# Reading a minibinder's interface with ribosomal protein uL10

Let's begin with a phenylalanine. It sits on a helix of our target, the bacterial large ribosomal subunit protein uL10, and three side chains of an 87-residue minibinder gather around it. Every structure and binding effect we'll see is computed from modelled interfaces, and none is measured.

The target sequence: MALSKNQKKEVLEKVAGVADTAKSVVFVNFHGLTVANSTELRRQLRSSGVQYTVAKKTLTKKAFSEKGFEGTMPELLGELAIASSEDLIAPAREVRNFEKKFEGKLSILGGVFDGKFMSKAEMTEIAMIPSEHTLRGMFVNLINSPIQRFVIALDQISKTKNS

The starting binder: SDEEEEKKELMMPMLRVMLMAIDAAKLKVVREARRRGDEELIRELEERYRSLEERYEEMKRNGASLEELDEFAEELREFHRELKRML

Backbone model:
Amino acid sequence: MALSKNQKKEVLEKVAGVADTAKSVVFVNFHGLTVANSTELRRQLRSSGVQYTVAKKTLTKKAFSEKGFEGTMPELLGELAIASSEDLIAPAREVRNFEKKFEGKLSILGGVFDGKFMSKAEMTEIAMIPSEHTLRGMFVNLINSPIQRFVIALDQISKTKNS
Amino acid sequence: SDEEEEKKELMMPMLRVMLMAIDAAKLKVVREARRRGDEELIRELEERYRSLEERYEEMKRNGASLEELDEFAEELREFHRELKRML
């Protein structure tokens, strides 16, 4: 069903806002995903602070190409959604979990990480990083460890990016 | 030990992501340096990044001690901090 002119304008503004404010973005192809599975995905992403926005490939390409990101925009395929957050890791981690769960019905196309376009392979590597909560559970004495220093560095990037 | 190997396996992806963050910051600095014609800075930053990337790949292939990985992480953090000061 085609969107009205006002609805297209609202979607473009939302996508442009994501491109302006998000520290991490994952481009997602959700072709073939059922309504029930989409509902589950959206709920989990929301609980993790990850925004999920469905948008046309042409609108997304326009909005993101105008932001001056480094690197090359990945190829946008299928039916496109955009997972985004101020958290540098959460969109990649959460979408990857569902990519595995939904086997072929949801796929990472690439994204944006700290101002640079990333390939599918690069976003998948970013997704391998466990949450801070999980990291603490894996290693009881992580204070002053290289892992803890990594978490601190990522948090500092997130806080100072807009200054 | 099993704990030591588990830490190494977790650290390698984390170091890769740190390199990705450095690359992103470096590209921003290089873009501004290019606008003003500072080719010496560009060459220096790109060479430093390439050197770190090669060391990462060598450690990935040949393995490294936890101490070597920790020292490398500190070098990456310092380079990232240097790049951020230039922005």

That phenylalanine is Phe150, and it meets Met14, Val17 and Met18 on the binder's first helix. Farther along, this helix reaches charged target loops, while helix 3 lies beside the target's Arg149. We compare each variant with the parent, the best design so far. Residues numbered above 100 are always the target's.

## 1. Positions 14, 28 and 70

The p.Met14Ala/p.Lys28Arg/p.Asp70Glu variant is predicted to bind less tightly than the parent. Alanine at binder position 14 keeps Ile129 and Phe150 but trades Ile147 for Leu154. Arg28 and the binder's new Glu70 preserve the old polar links. Elsewhere, Met18 leaves Phe150 and Asp23 loses its salt bridge to Lys116. Shrinking a hydrophobic side chain may let the helix settle differently.

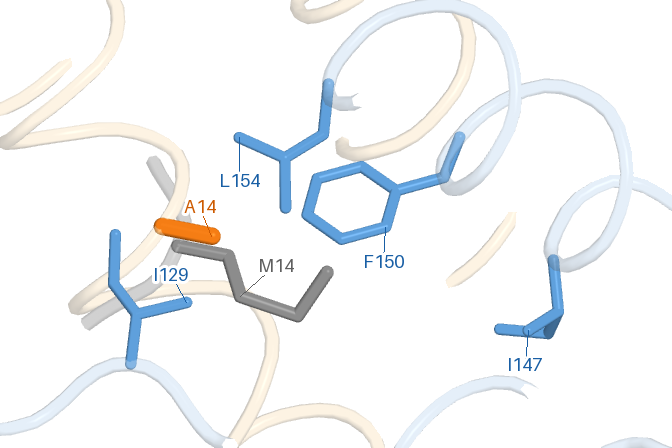
Here is p.Met14Ala beside target Ile129, Ile147 and Phe150, with the old side chain gray, the new one orange and target residues blue. These views use one predicted model apiece and draw its polar contacts as dashes; a bond that most other predictions lack is treated as absent in the text.

## 2. Positions 21, 23 and 24

The predicted effect of p.Ala21Phe/p.Asp23Glu/p.Ala24Val is much weaker binding. Two helix 1 alanines grow: Phe21 presses against Phe113, and Val24 against Asp114 and Lys116. Glu23 lacks the bridge to Lys116 and approaches the like-charged Glu122. The whole binder shifts, which suggests too little room for the added bulk.

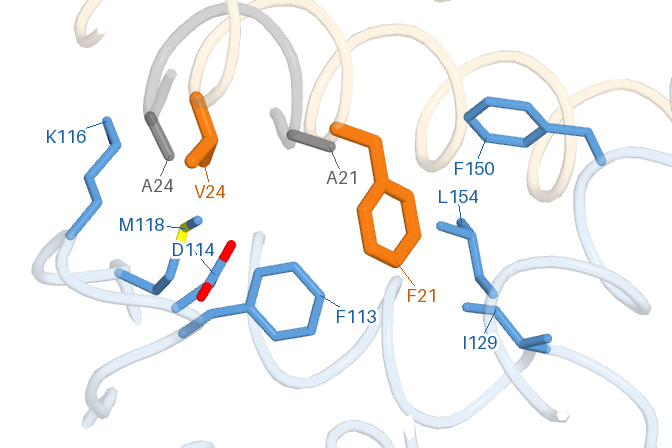
We see p.Ala21Phe/p.Ala24Val near target Phe113, Asp114 and Lys116.

## 3. Positions 6, 27 and 28

Here's the predicted takeaway for p.Glu6Val/p.Leu27Lys/p.Lys28Arg: binding deteriorates sharply. The variant has no reliable placement, so we can only read the parent. There, Glu6 grazes Met138, Lys28 hydrogen-bonds to Asp114's backbone, and Leu27 rests on the target's Glu70 and Lys116. A lysine at 27 might repel Lys116.

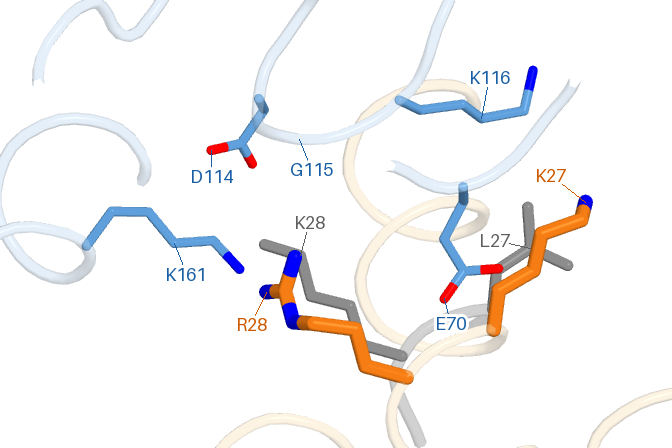
This is p.Leu27Lys/p.Lys28Arg with target Glu70, Asp114 and Lys116.

## 4. Positions 10, 20 and 28

With p.Leu10Trp/p.Met20Ile/p.Lys28His, computed affinity falls steeply. Near the start of helix 1, Trp10 gives up Pro130 and reaches Leu135, Met138 and Leu142. Ile20 exchanges Glu125 for Phe113 and Met118, while His28 keeps the backbone hydrogen bond. The new contacts look reasonable and don't explain the drop.

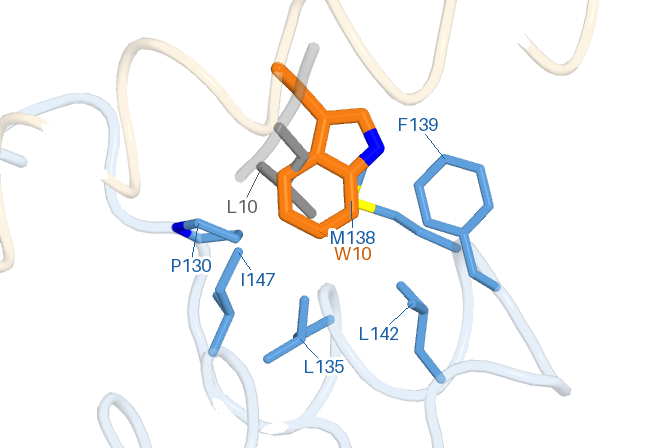
The view shows p.Leu10Trp among target Pro130, Leu135, Met138 and Phe139.

## 5. Positions 10, 28 and 80

With p.Leu10Val/p.Lys28His/p.His80Met applied, binding is expected to be much reduced. No trustworthy complex emerges. In the parent, Leu10 covers Pro130, Phe139 and Ile147, Lys28 holds Asp114's backbone, and His80 on helix 3 touches Ile157. Valine may be too short for that first patch, though it isn't tested alone.

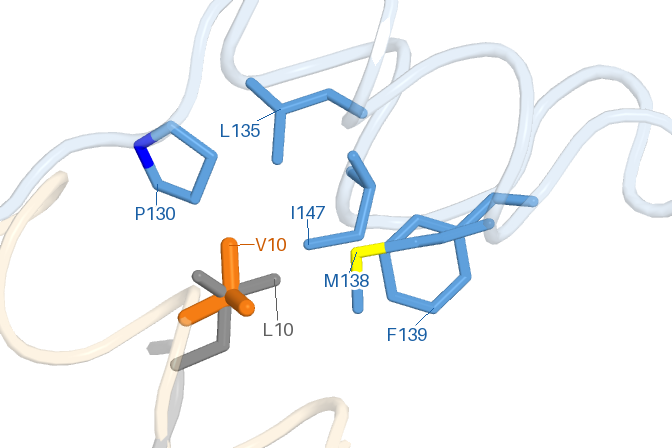
Here p.Leu10Val appears with target Pro130, Phe139 and Ile147.

## 6. Positions 7, 24 and 31

Relative to the parent, p.Lys7Leu/p.Ala24Gln/p.Arg31Thr is predicted to bind far worse. Again the placement is uncertain. The parent's Lys7 only brushes Phe139, but Ala24 sits against Lys116, and Arg31 links to the target's Gly68 backbone and Glu70 carboxylate. Threonine has neither arginine's reach nor its charge, and glutamine could crowd position 24.

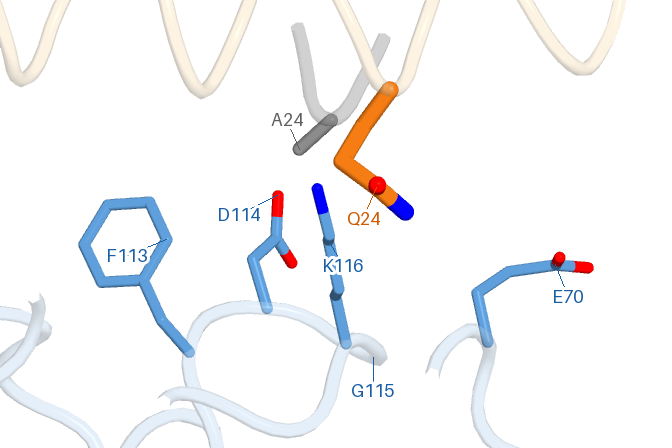
We see p.Ala24Gln by target Asp114, Gly115 and Lys116.

## 7. Positions 10, 24 and 74

The p.Leu10Met/p.Ala24Asp/p.Glu74Ala variant is predicted to bind far less tightly. We have no dependable structure to inspect. Methionine keeps position 10 hydrophobic, and the parent's Glu74 only skims Arg149. Aspartate at 24 could suit neighbouring Lys116, but it also brings bulk and a negative charge near Asp114.

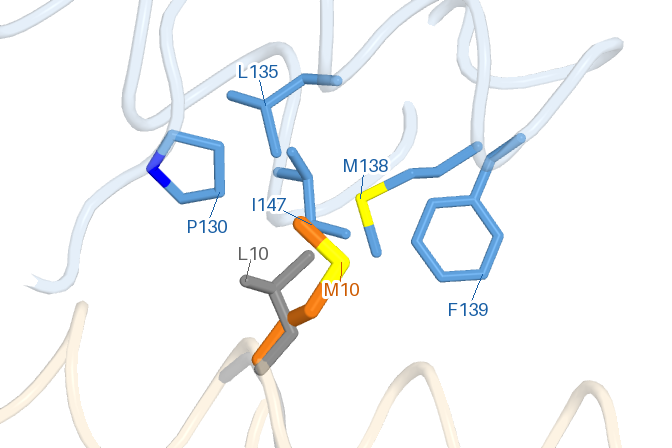
With the variant laid onto the parent's pose, p.Leu10Met appears beside target Pro130, Phe139 and Ile147.

## 8. Positions 18, 27 and 28

The expected effect of p.Met18Tyr/p.Leu27Glu/p.Lys28Ala is a large loss of binding. Position 18 moves from Phe150 to Ala153 and Ile157. Glu27 bridges to Lys116 but faces the target's like-charged Glu70, so either charge at 27 seems to have an unfriendly neighbour. Ala28 cannot hydrogen-bond to Asp114, and Arg31 releases the target's Gly68.

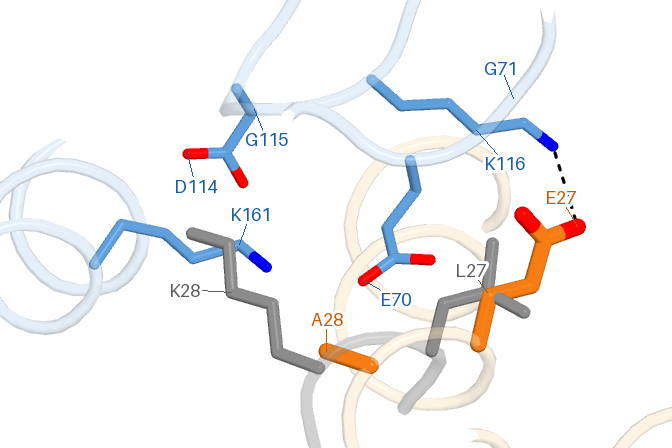
This is p.Leu27Glu/p.Lys28Ala near target Glu70, Asp114 and Lys116.

## 9. Positions 14, 16 and 31

For p.Met14Phe/p.Arg16Lys/p.Arg31His, the predicted takeaway is that binding deteriorates greatly. Phe14 drops Ile147 and adds Pro130, Leu135 and Val151. Lys16 touches Glu125 without arginine's salt bridge, and His31 scarcely reaches the target's Glu70. The lost polar anchors plausibly outweigh any extra packing.

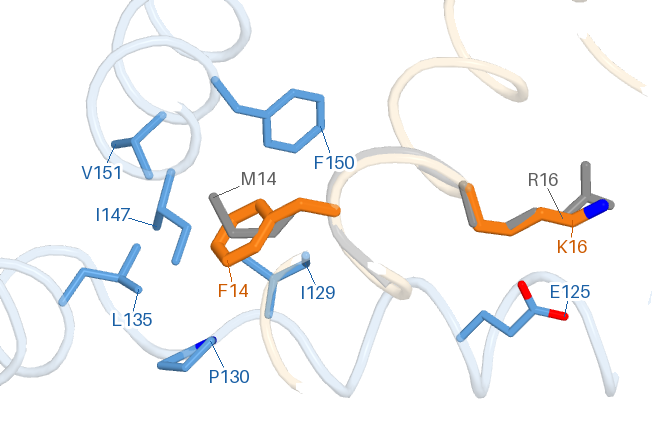
The view shows p.Met14Phe/p.Arg16Lys with target Glu125, Ile129, Leu135 and Phe150.

## 10. Positions 6, 13 and 14

With p.Glu6Arg/p.Pro13Ser/p.Met14Ile, computed affinity climbs. Arg6 makes no lasting contact, Ser13 loosens proline's contact with Met128, and Ile14 keeps Ile129 and Ile147 but leaves Phe150. Elsewhere, Ala21 meets Phe113 and Lys28 gains a salt bridge to Asp114. Removing a proline may let helix 1 seat better, though we can't separate the substitutions. This variant becomes the parent.

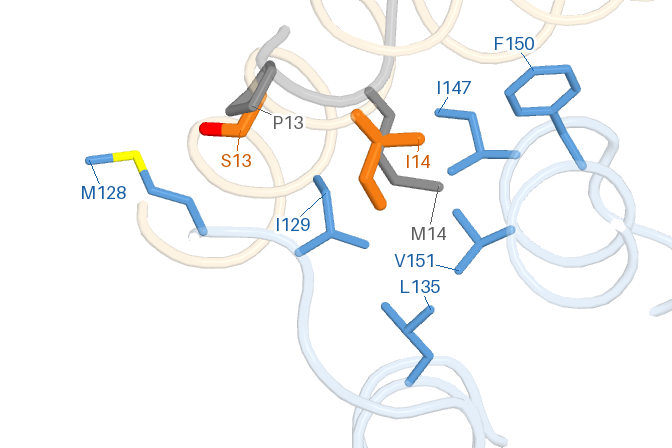
Here is p.Pro13Ser/p.Met14Ile beside target Met128, Ile129 and Ile147.

## 11. Positions 10, 28 and 81

With p.Leu10Met/p.Lys28His/p.Arg81Phe applied, modelled binding is roughly maintained. Met10 covers Pro130, Met138 and Phe139, just as leucine does in this parent. His28 swaps its Asp114 links for Gly115's backbone and the target's Glu70, and Asp23 loses its bridge. Position 81, on helix 3, stays clear of the target. Met10 and His28 thus seem tolerable here, but we keep the parent.

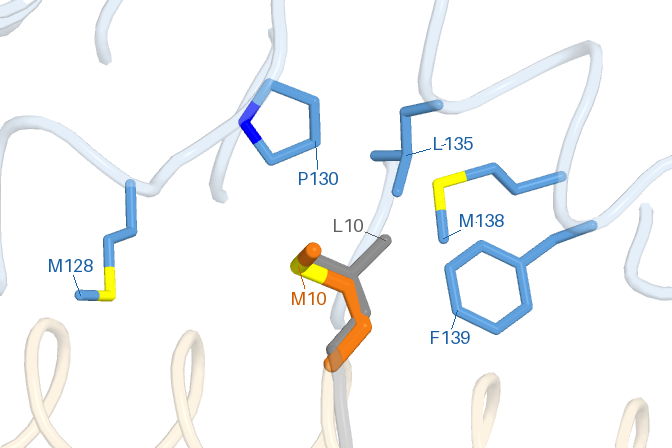
We see p.Leu10Met against target Pro130, Met138 and Phe139.

## 12. Positions 10, 11 and 23

Compared with the parent, p.Leu10Ser/p.Met11Leu/p.Asp23Trp is expected to bind much worse. Small, polar Ser10 retains only Pro130, while Leu11 keeps methionine's partners, Phe139 and Ile147. Trp23 leans on Lys116 but cannot pair with its charge, and Lys28's bridge also goes. Lost hydrophobic cover and lost charge pairs may both contribute.

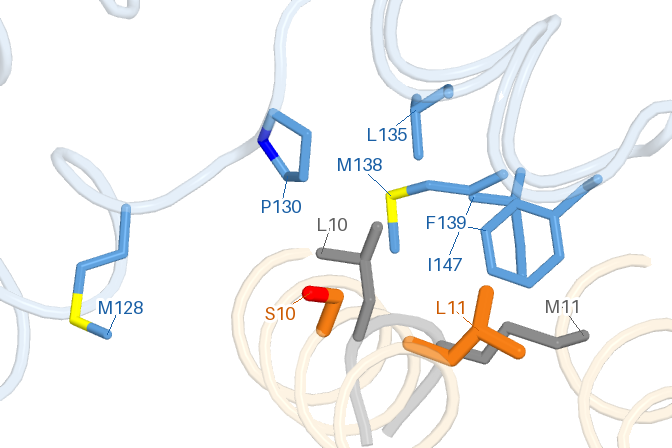
This is p.Leu10Ser/p.Met11Leu with target Pro130, Met138, Phe139 and Ile147.

## 13. Positions 10, 14 and 84

The p.Leu10Met/p.Ile14Met/p.Lys84Arg variant is predicted to bind more tightly. Met10 adds Leu135 to its partners, and the restored Met14 moves from Ile129 and Ile147 to Leu135, Phe139 and Phe150. On helix 3, Arg84 keeps lysine's bridge to Asp114 and adds a hydrogen bond to Thr160. Two flexible methionines sharing one patch could help, as could that new bond. We carry all three forward.

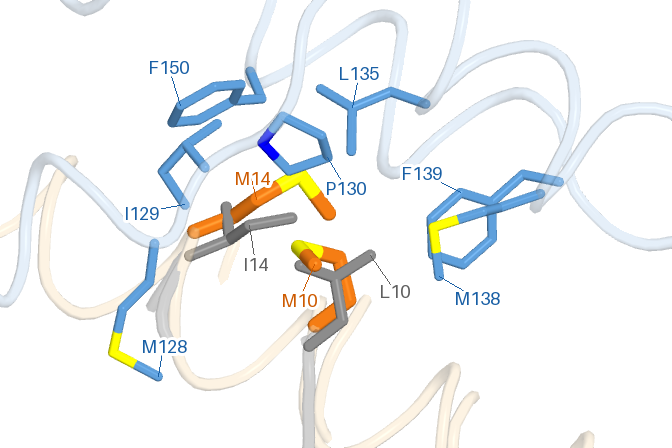
The view shows p.Leu10Met/p.Ile14Met among target Leu135, Phe139 and Phe150.

## 14. Positions 28, 70 and 73

The predicted effect of p.Lys28His/p.Asp70Ala/p.Ala73Ser is far weaker binding. His28 again trades Asp114 for Gly115. On helix 3, Ala70 loses the bridge to Arg149, and Ser73 meets Phe150. Binder methionines 10, 11 and 14 all leave Phe139. Since His28 is tolerated in variant 11, I suspect the helix 3 substitutions.

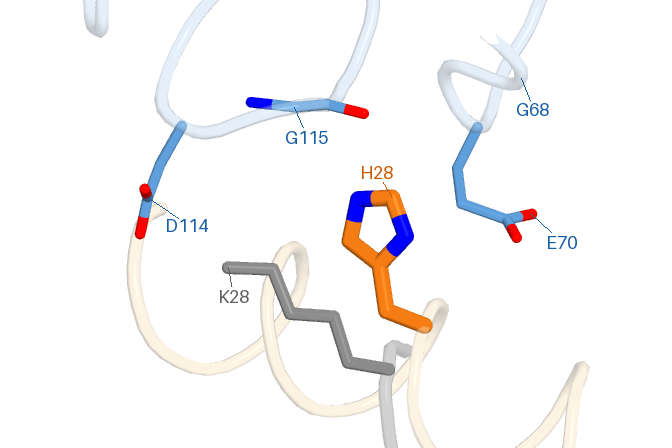
Here p.Lys28His appears with target Glu70, Asp114 and Gly115.

## 15. Positions 70, 77 and 84

The predicted takeaway for p.Asp70Glu/p.Arg77Leu/p.Arg84Tyr is that binding deteriorates. Leu77 removes a positive charge beside Arg149 and reaches Phe150. However, the binder's Glu70 makes no bridge to Arg149, and Tyr84, though touching Ile157, replaces links to Asp114 and Thr160 with a hydrogen bond to Asp114. Both Met10 and Met14 leave Leu135. Relieving the repulsion apparently doesn't repay these losses.

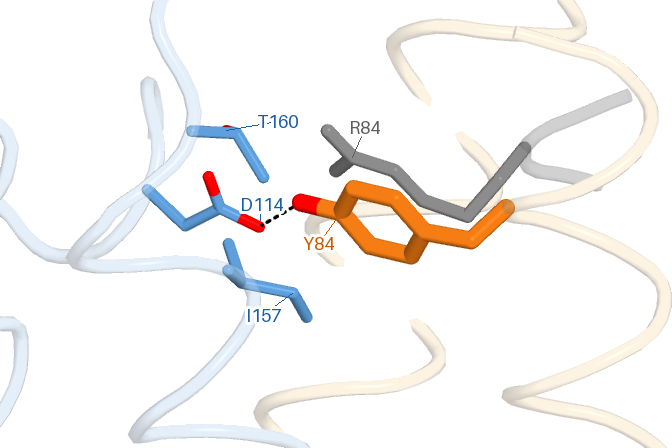
We see p.Arg84Tyr with target Asp114, Ile157 and Thr160.

## What uL10 asks of a binder

The best design is variant 13, carrying p.Glu6Arg/p.Leu10Met/p.Pro13Ser/p.Lys84Arg relative to the start. Its modelled interface is confident, and its predicted binding is far better than the starting binder's.

Its sequence: SDEEERKKEMMMSMLRVMLMAIDAAKLKVVREARRRGDEELIRELEERYRSLEERYEEMKRNGASLEELDEFAEELREFHRELRRML

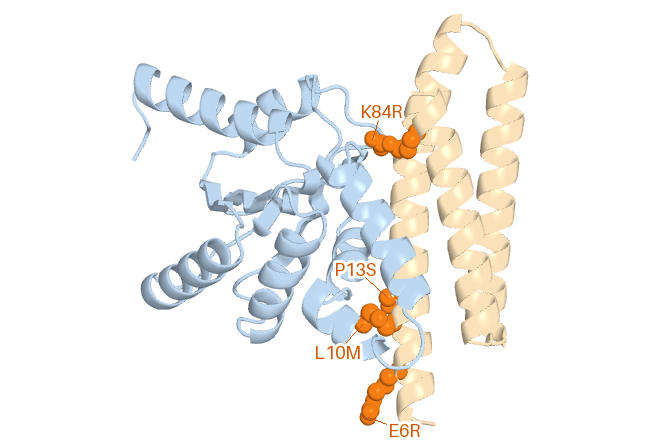
In the whole final complex, the target is pale blue, the binder pale orange, and side chains that differ from the start are orange spheres.

Because substitutions always come in groups, single-position lessons are inferences. The predictions favor a hydrophobic stripe on helix 1: methionines 10, 11 and 14 around Phe139, Val17 and Met18 on Phe150, and Met20 by Phe113 and Ile126. They favor small residues at binder positions 21 and 24, uncharged leucine at 27, and serine over proline at 13.

Around that stripe, they favor complementary charges: binder Arg16 with Glu125, Asp23 with Lys116, Lys28 and Arg84 with Asp114, Arg31 with the target's Glu70, and binder Asp70 and Glu74 with Arg149. They argue against shrinking position 10, adding large aromatics along the stripe, or giving up those salt bridges for extra packing.